The surface this antibody covered was a stretch of beta sheet rich in tyrosine and leucine, bordered by an arginine-rich loop and helical segments. It belonged to our target, a large polyvalent protein associated domain-containing protein from Eubacteriales. Every structure and binding effect here came from computation, not experiment.

The target sequence was: MTQKELADRLAGTRLPVAYRAFRTRQAPPYICYLYAYDTKFFADDAMYFSAGHYQVELYTSVKSPDMESVVEDALTGLNWEKTEEYLASEKLYQILYEIEV

The starting Fv was: VH: QVQLVQSGAEVKKPGSSVKVSCKASGYTSERATFHWVRQAPGQGLEWMGEIDLKRNRIDYNQRFKGRVTITADESTSTAYMELSSLRSEDTAVYYCAREDFGTDDPEEIWGQGTLVTVSS VL: DIVMTQTPLSLSVTPGQPASISCRSSQSLEDELGEKHLHWYLQKPGQSPQLLIYEASNRASGVPDRFSGSGSGTDFTLKISRVEAEDVGVYYCMQDLEPPYTFGQGTKLEIK

Backbone model:
């Protein structure tokens, strides 16, 4: 899956989307995503990659299984795991999706 | 109004550590991203790392991994950068910068800089 | 690492005349949503850097409208329509598309 394909899928949610972060005032719910680049290493003069992955962050003002389902539908067929955190100072739920490529 | 005030200049011996503070005041929001950037005498700017308090994320320039530690104390609105195993090449002015977009505060403000001189 | 190359490295301008600074990156600074991860800074003599332009073309708060930015992909330009004495200093472009974030080598602007 390419970065373009992920961006297109996230656009399909019809939620606001930014790569890494918004540079404007943005009310929840919204999505940020990024590609986490892996370290390249060499063995026996051949280049090897670790698997890269995407991070998709859903932000909501209240815990919202419906919004999570909207994002998860856009991620259909991808290998993902999610974690959740409440960012108390921001008064936001952050749902982090780790997606392997 | 809004400002970042950094700790004073330091003279350090090779092999020691330095911890620079950066206190934010006058802001309407206490959570932002703080960057650390250094400038060797007569040279350009080098990004060292960031702490994003809104997203609980810390990123480092790999050139400094293992030597730089970035932290923050939210109760005092202060960010810190500690550089260990100092070398003469680490002589530089160290800047913090506070980034926060989409608020009534300025998008990015820089501290006054902290000169760290590493000499025997 | 993304390499940022500025031209010219030094520029001497008569007051009231325009100035233009180019920044070229080793790879595109556009994300898949079309946002441009390129910013401009000014470091006046004896001062800390200050943000001038963010995301290629947006002026930061308090920056005069004689400063403008443009560009896409790997090629970006900062323009000053009419240079004033207070514009003296070193101008840097910077990318924050991917860590480590990197700066251009700087362009020194002088009057005359």
């Amino acid at each position: 899956m390419t970065q373009k394909e992920l961006a297109d899928r996230l656009a399909g949610t019809r939620l606001p989307v930014a790569y890494r972060a918004f540079r404007t005032r943005q009310a929840p719910p919204y999505i940020c995503y990024l590609y986490a680049y892996d370290t390249k290493f060499f063995a026996d003069d051949a280049m090897y990659f670790s698997a890269g992955h995407y991070q998709v962050e859903l932000y909501t003002s209240v815990k919202s299984p419906d919004m999570e389902s909207v994002v998860e539908d856009a991620l259909t067929g991808l290998n993902w795991e999610k974690t959740e955190e409440y960012l108390a100072s921001e008064k936001l739920y952050q749902i982090l999706y780790e997606i392997e490529v | 109004q809004v400002q970042l005030v950094q700790s004073g200049a330091e003279v350090k011996k090779p092999g020691s550590s330095v911890k620079v503070s950066c206190k934010a005041s006058g802001y309407t929001s206490e959570r932002a991203t703080f960057h650390w950037v250094r400038q060797a005498p007569g040279q350009g700017l080098e990004w060292m790392g960031e702490i994003d308090l809104k997203r609980n994320r810390i990123d480092y320039n790999q050139r400094f991994k293992g030597r730089v530690t970035i932290t923050a104390d939210e109760s005092t609105s202060t960010a810190y950068m500690e550089l260990s195993s100092l070398r003469s090449e680490d002589t530089a002015v160290y800047y913090c910068a506070r980034e926060d977009f989409g608020t009534d505060d300025p998008e990015e403000i820089w501290g006054q800089g902290t000169l760290v001189t590493v000499s025997s | 690492d993304i390499v940022m190359t500025q031209t010219p490295l030094s520029l001497s301008v008569t007051p009231g005349q325009p100035a233009s600074i180019s920044c070229r990156s080793s790879q595109s600074l556009e994300d898949e949503l079309g946002e441009k991860h390129l910013h401009w800074y000014l470091q006046k003599p004896g001062q800390s850097p200050q943000l001038l332009i963010y995301e290629a073309s947006n002026r930061a708060s308090g920056v005069p409208d004689r400063f403008s930015g443009s560009g896409s992909g790997t090629d970006f330009t900062l323009k000053i329509s009419r240079v004033e004495a207070e514009d003296v200093g070193v101008y840097y472009c910077m990318q924050d598309l991917e860590p480590p974030y990197t700066f251009g080598q700087g362009t020194k602007l002088e009057i005359k």

Numbering runs sequentially along each chain. Antibody residues carry a VH or VL label, and unlabelled residues are the target's.

We began with VH K54R and G102Y plus VL E32V and Y101N. Predicted binding was weaker. VH Arg54 formed a salt bridge with Glu90, but VH Arg31 lost its own, so the arginines may have competed. VH Tyr102 gained Tyr30, while VL Val32 let go of Gln3. The starting design remained the current lead.

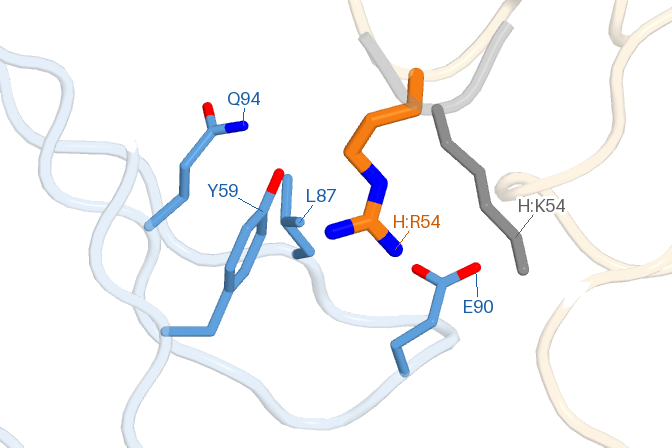
VH K54R is shown near Tyr59, Leu87 and Glu90, with the old side chain gray, the new one orange and target residues blue. Dashes in these pictures mark polar contacts in a single prediction; the text follows the consensus of the predictions, so the two can differ.

The next mutant combined VH K54H and D104L with VL L33V, and predicted binding was stronger. VH His54 settled against Leu87, which the lysine had only grazed, perhaps because a ring suited that hydrophobic surface. VH Leu104 gave up a salt bridge to Arg25, and VL Val33 kept Val17 and Tyr33 but lost Ala18. All three mutations were carried forward, their separate contributions unknown.

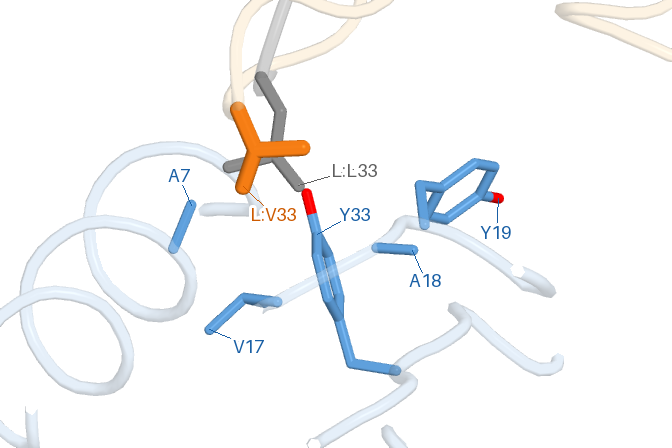
VL L33V is shown beside Val17, Ala18 and Tyr33.

VH F101E and G102E with VL Y101E weakened predicted binding. VH Glu101 still touched Ala21, but VH Glu102 put a negative charge against Glu90, where glycine had made little contact. Repulsion was a plausible cause.

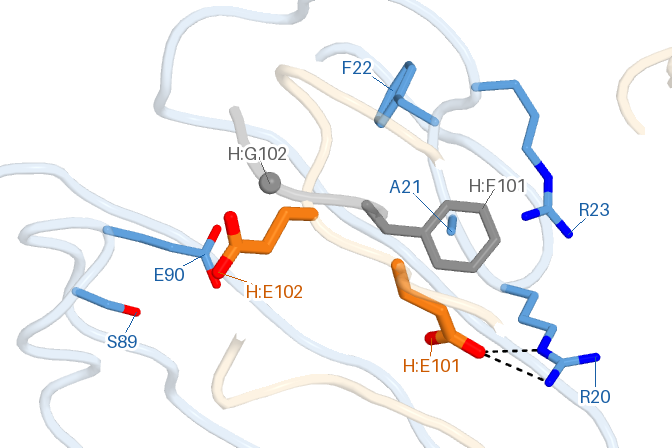
VH F101E and G102E appear with Ala21, Arg23 and Glu90.

With VH H54N and R55K plus VL H37L, predicted binding was also weaker. VH Asn54 traded packing on Leu87 for hydrogen bonds to Glu85 and Gln94. VH Lys55 kept the Glu57 salt bridge but lost arginine's hydrogen bond to the Arg20 backbone, suggesting that charge alone was not enough there.

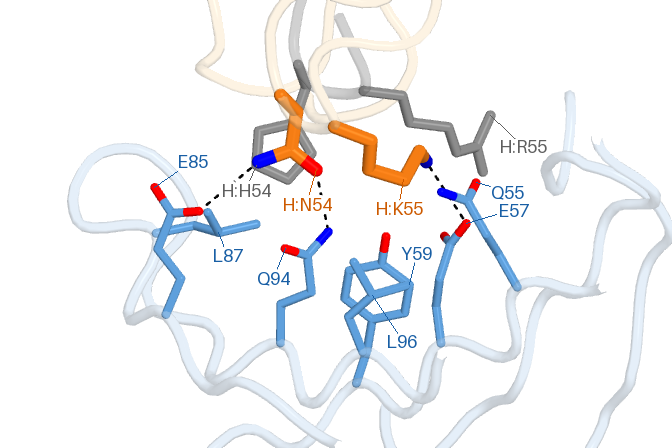
VH R55K and H54N appear among Glu57, Glu85, Leu87 and Gln94.

Then came VH I58V and E108D with VL D96R and Y101F, for which predicted binding was far weaker. Two changes converged on Arg23. The shorter VH Asp108 lost the salt bridge that glutamate had made with it, and VL Arg96 brought a positive charge alongside, probably repelling it.

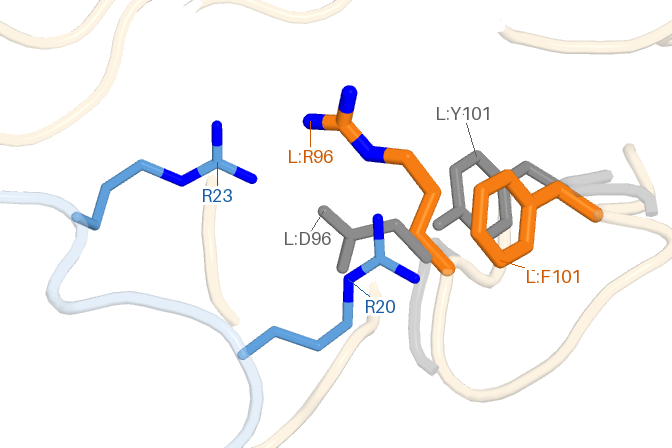
VL D96R and Y101F are drawn with Arg20 and Arg23.

VH E30Q and D105I with VL E55R made predicted binding much weaker. No reliable pose emerged, leaving only the old contacts as clues. VH Glu30 had hydrogen-bonded to Ser89 and the Ala88 backbone, VH Asp105 had paired with Arg25, and VL Glu55 had rested against Arg23. Stripping acids from around that basic loop may have been costly.

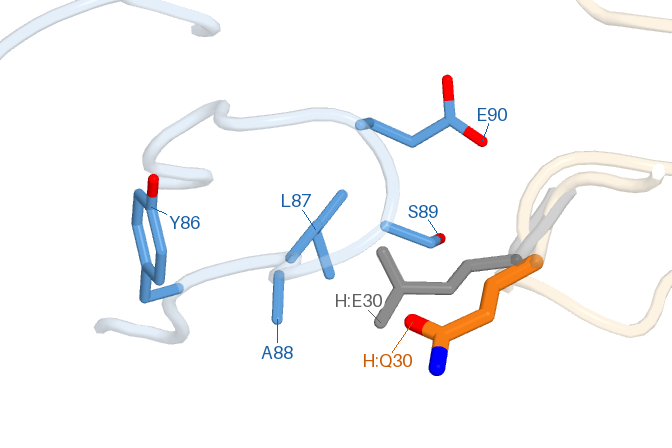
The site of VH E30Q is shown with Leu87, Ala88, Ser89 and Glu90.

A mutant carrying VH E30K, R31M, R57M and P106Y left predicted binding about unchanged. The hydrogen bonds from VH positions 30 and 31 disappeared, as did the Glu90 salt bridge. Relief of like-charge pairings, VH Glu30 with Glu90 and VH Arg57 with Arg20, may have compensated. The current lead stayed.

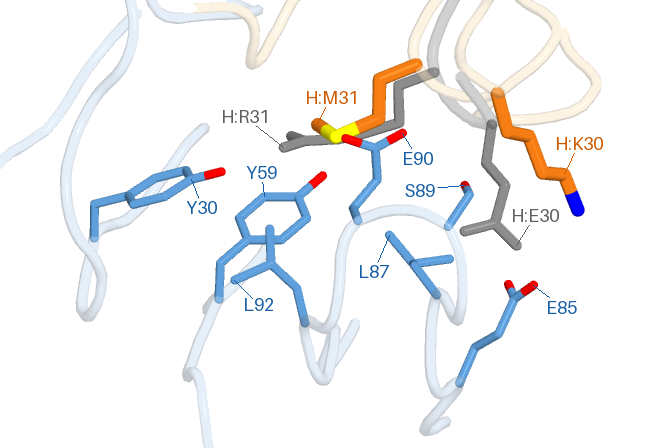
VH R31M and E30K appear with Tyr59, Leu87, Ser89 and Glu90.

For VH R31E, R57K and E99D with VL L97F, predicted binding was far weaker, and the antibody could not be placed with confidence. VH Arg31 had paired with Glu90, so reversing its charge could have caused repulsion. Shortening VH Glu99 may also have broken its bridge to Arg23.

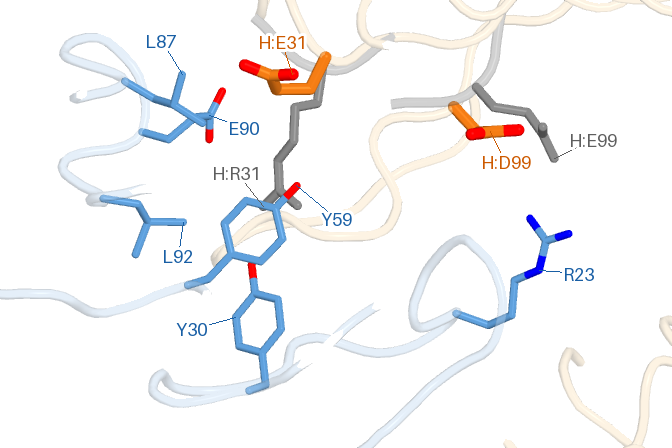
The sites of VH R31E and E99D are shown with Arg23, Tyr59 and Glu90.

VH E30K and R31M returned, now alongside VL V33L, and predicted binding was weaker. VH Lys30 made no lasting contact, and VH Met31 kept packing but lacked arginine's polar bonds. VL Leu33 additionally reached Ala7 and Ala18, while VL Asp31 lost Tyr19. The earlier mutant with this VH pair had other mutations too, so the leucine could not be singled out.

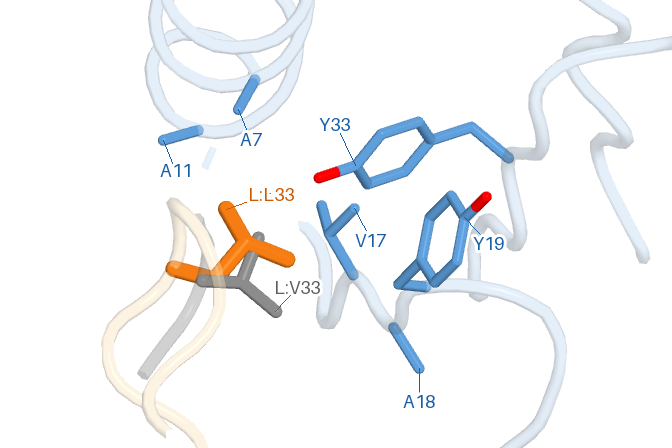
VL V33L is drawn with Ala7, Val17, Ala18, Tyr19 and Tyr33.

Combining VH E30D, R31E and I58L gave much weaker predicted binding and no trustworthy pose. VH Ile58 had made no steady contact, so suspicion fell on the adjacent acids near Glu90, with no arginine left at VH position 31 to offset them.

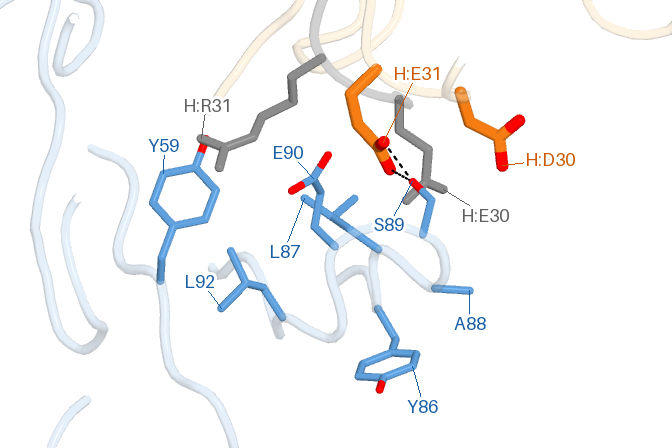
The sites of VH R31E and E30D appear with Tyr59, Ser89 and Glu90.

VH T103Y with VL E32R and H37A led to weaker predicted binding. VH Tyr103 added packing on Gln26, Ala27 and Pro28. VL Arg32 hydrogen-bonded to Gln3 and moved from Lys4 to Tyr19, which VL Asp31 and Ala37 no longer touched. These mixed changes did not clearly explain the result.

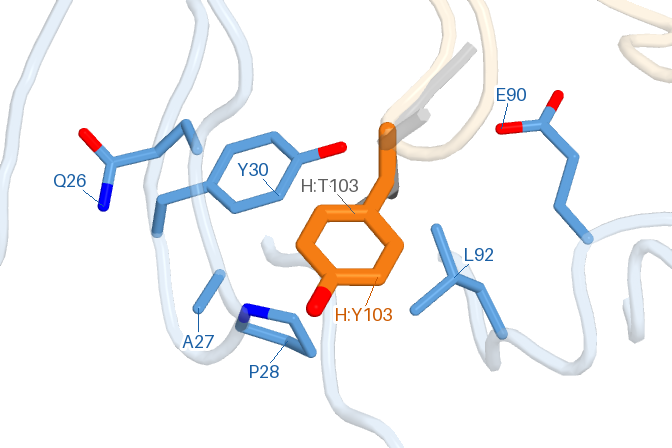
VH T103Y is shown with Gln26, Ala27, Pro28 and Glu90.

Next came VH R31F, A32V, L104E and P106Y, and predicted binding was stronger. VH Phe31 gave up arginine's polar bonds but lay against Tyr59, Leu87, Glu90 and Leu92, a largely hydrophobic patch that plausibly suited its ring. VH Glu104 restored the Arg25 salt bridge, VH Tyr106 added a hydrogen bond to Arg23, and VH Val32 stayed off the interface. The credit belonged to the set, and this mutant became the current lead.

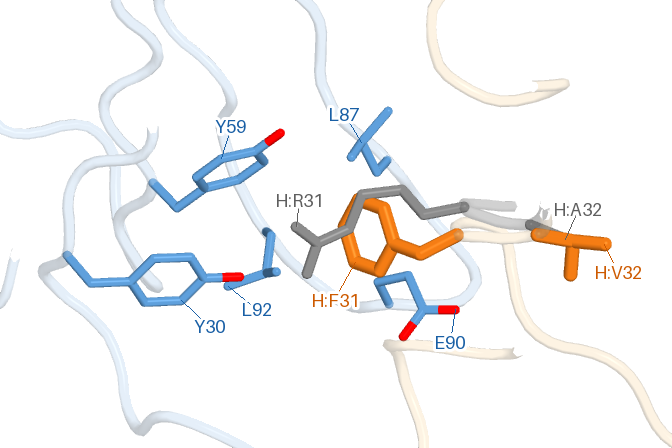
VH R31F and A32V appear with Tyr59, Leu87, Glu90 and Leu92.

On that background, VH E30D and F101L with VL V33L weakened predicted binding. VH Asp30 kept its hydrogen bonds, but its charge now sat near Glu90 instead of Glu85. VH Leu101 held Arg23 yet lost the phenylalanine's contact with Ala21, while VL Leu33 regained Ala18.

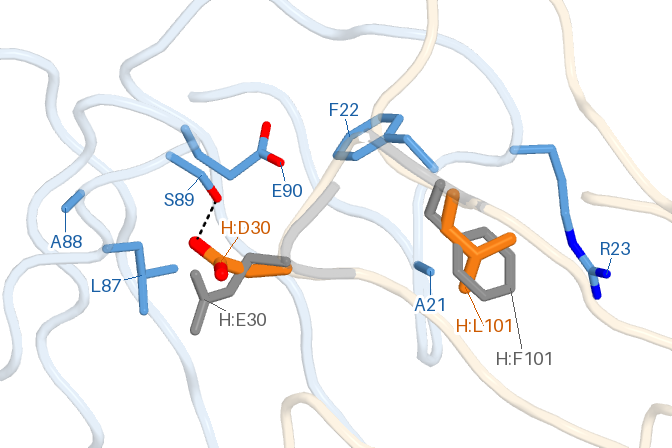
VH E30D and F101L are drawn with Ala21, Arg23, Ser89 and Glu90.

With VH S29N and VL Y54R, E55R and L97V, predicted binding became far weaker. The pose was unresolved, but VL Tyr54 and Glu55 had both lain against Arg23, the latter forming a salt bridge. Arginines there would probably have repelled it.

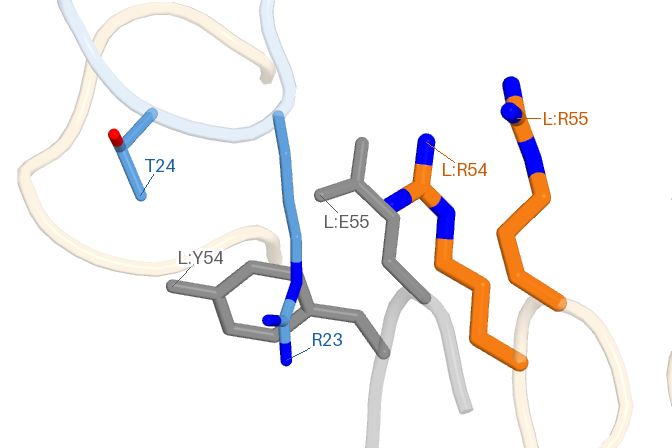
The sites of VL Y54R and E55R are shown with Arg23 and Thr24.

VH F31I with VL D31Y, V33I and L97D produced much weaker predicted binding, and the antibody shifted on the target. VH Ile31 lost the hydrophobic patch and merely brushed Glu90. VL Tyr31 left Tyr19 for Tyr33 and the helix around Gln3, VL Ile33 exchanged Tyr33 for Ala11, and VL Asp97 also reached Gln3. The new contacts apparently could not replace the old.

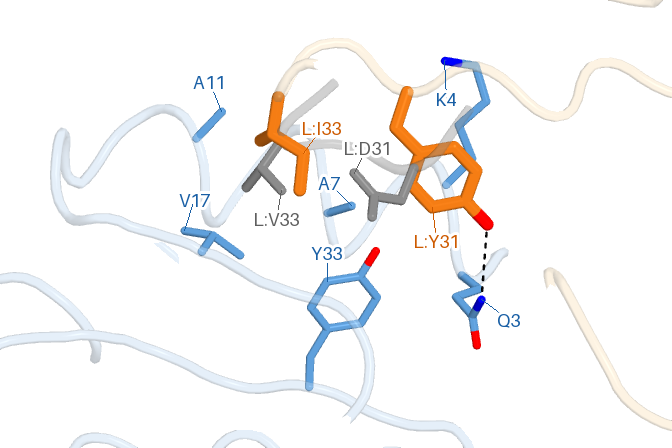
VL V33I and D31Y appear with Gln3, Ala11, Val17 and Tyr33.

VH F101L and VL V33L came back with VL P99Y, and predicted binding was weaker. Again VH Leu101 lost Ala21 as VL Leu33 gained Ala18. VL Tyr99, despite its size, lost the proline's contact with Tyr37.

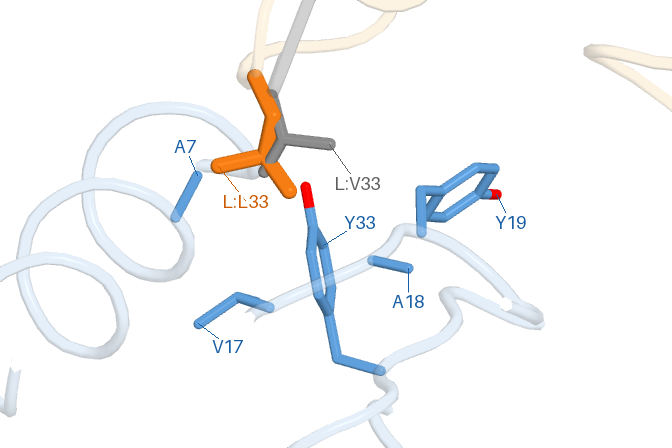
VL V33L is shown with Val17, Ala18 and Tyr33.

The best design overall therefore differed from the start by VH R31F, A32V, K54H, D104E and P106Y, and VL L33V. Its predicted binding was far stronger than the starting design's, and its interface was modelled with moderate confidence.

Its sequence was: VH: QVQLVQSGAEVKKPGSSVKVSCKASGYTSEFVTFHWVRQAPGQGLEWMGEIDLHRNRIDYNQRFKGRVTITADESTSTAYMELSSLRSEDTAVYYCAREDFGTEDYEEIWGQGTLVTVSS VL: DIVMTQTPLSLSVTPGQPASISCRSSQSLEDEVGEKHLHWYLQKPGQSPQLLIYEASNRASGVPDRFSGSGSGTDFTLKISRVEAEDVGVYYCMQDLEPPYTFGQGTKLEIK

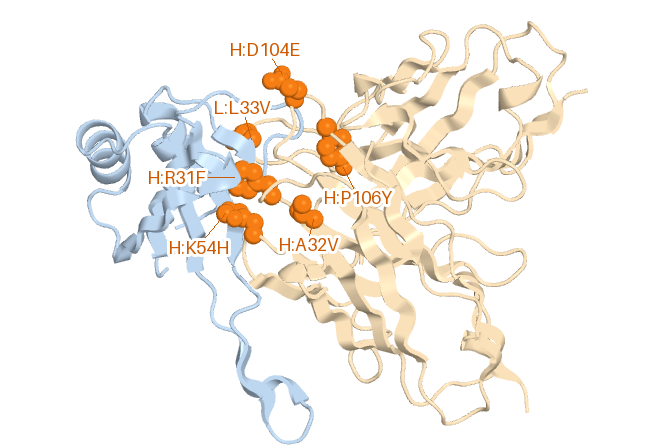
The final complex shows the target in pale blue, the antibody in pale orange and the changed side chains as orange spheres.

So what did this target want? Mutations always came in groups, so the lessons are inferences. On the sheet, the predictions favored rings: VH Phe31 against Tyr59, Leu87 and Leu92, and VH His54 packing on Leu87 while hydrogen-bonding to Tyr59 and Gln94. Nearby, VH Arg55 linked Glu57 with the Arg20 backbone.

Around the basic loop, they favored acids and aromatics. VH Glu99, VL Glu55 and VL Asp96 paired with Arg23, while VH Phe101, VH Tyr106 and VL Tyr54 packed against it. VH Glu104 met Arg25, although leucine had been tolerated there. Elsewhere, they favored compact side chains, with VL Val33 on Val17 and Tyr33, and VL Pro99 on Tyr37.

The predictions argued against positive charge beside Arg23, additional acids near Glu90, aliphatic replacements for the VH phenylalanines at 31 and 101, and extra bulk at VL position 33, even when it touched more of the target.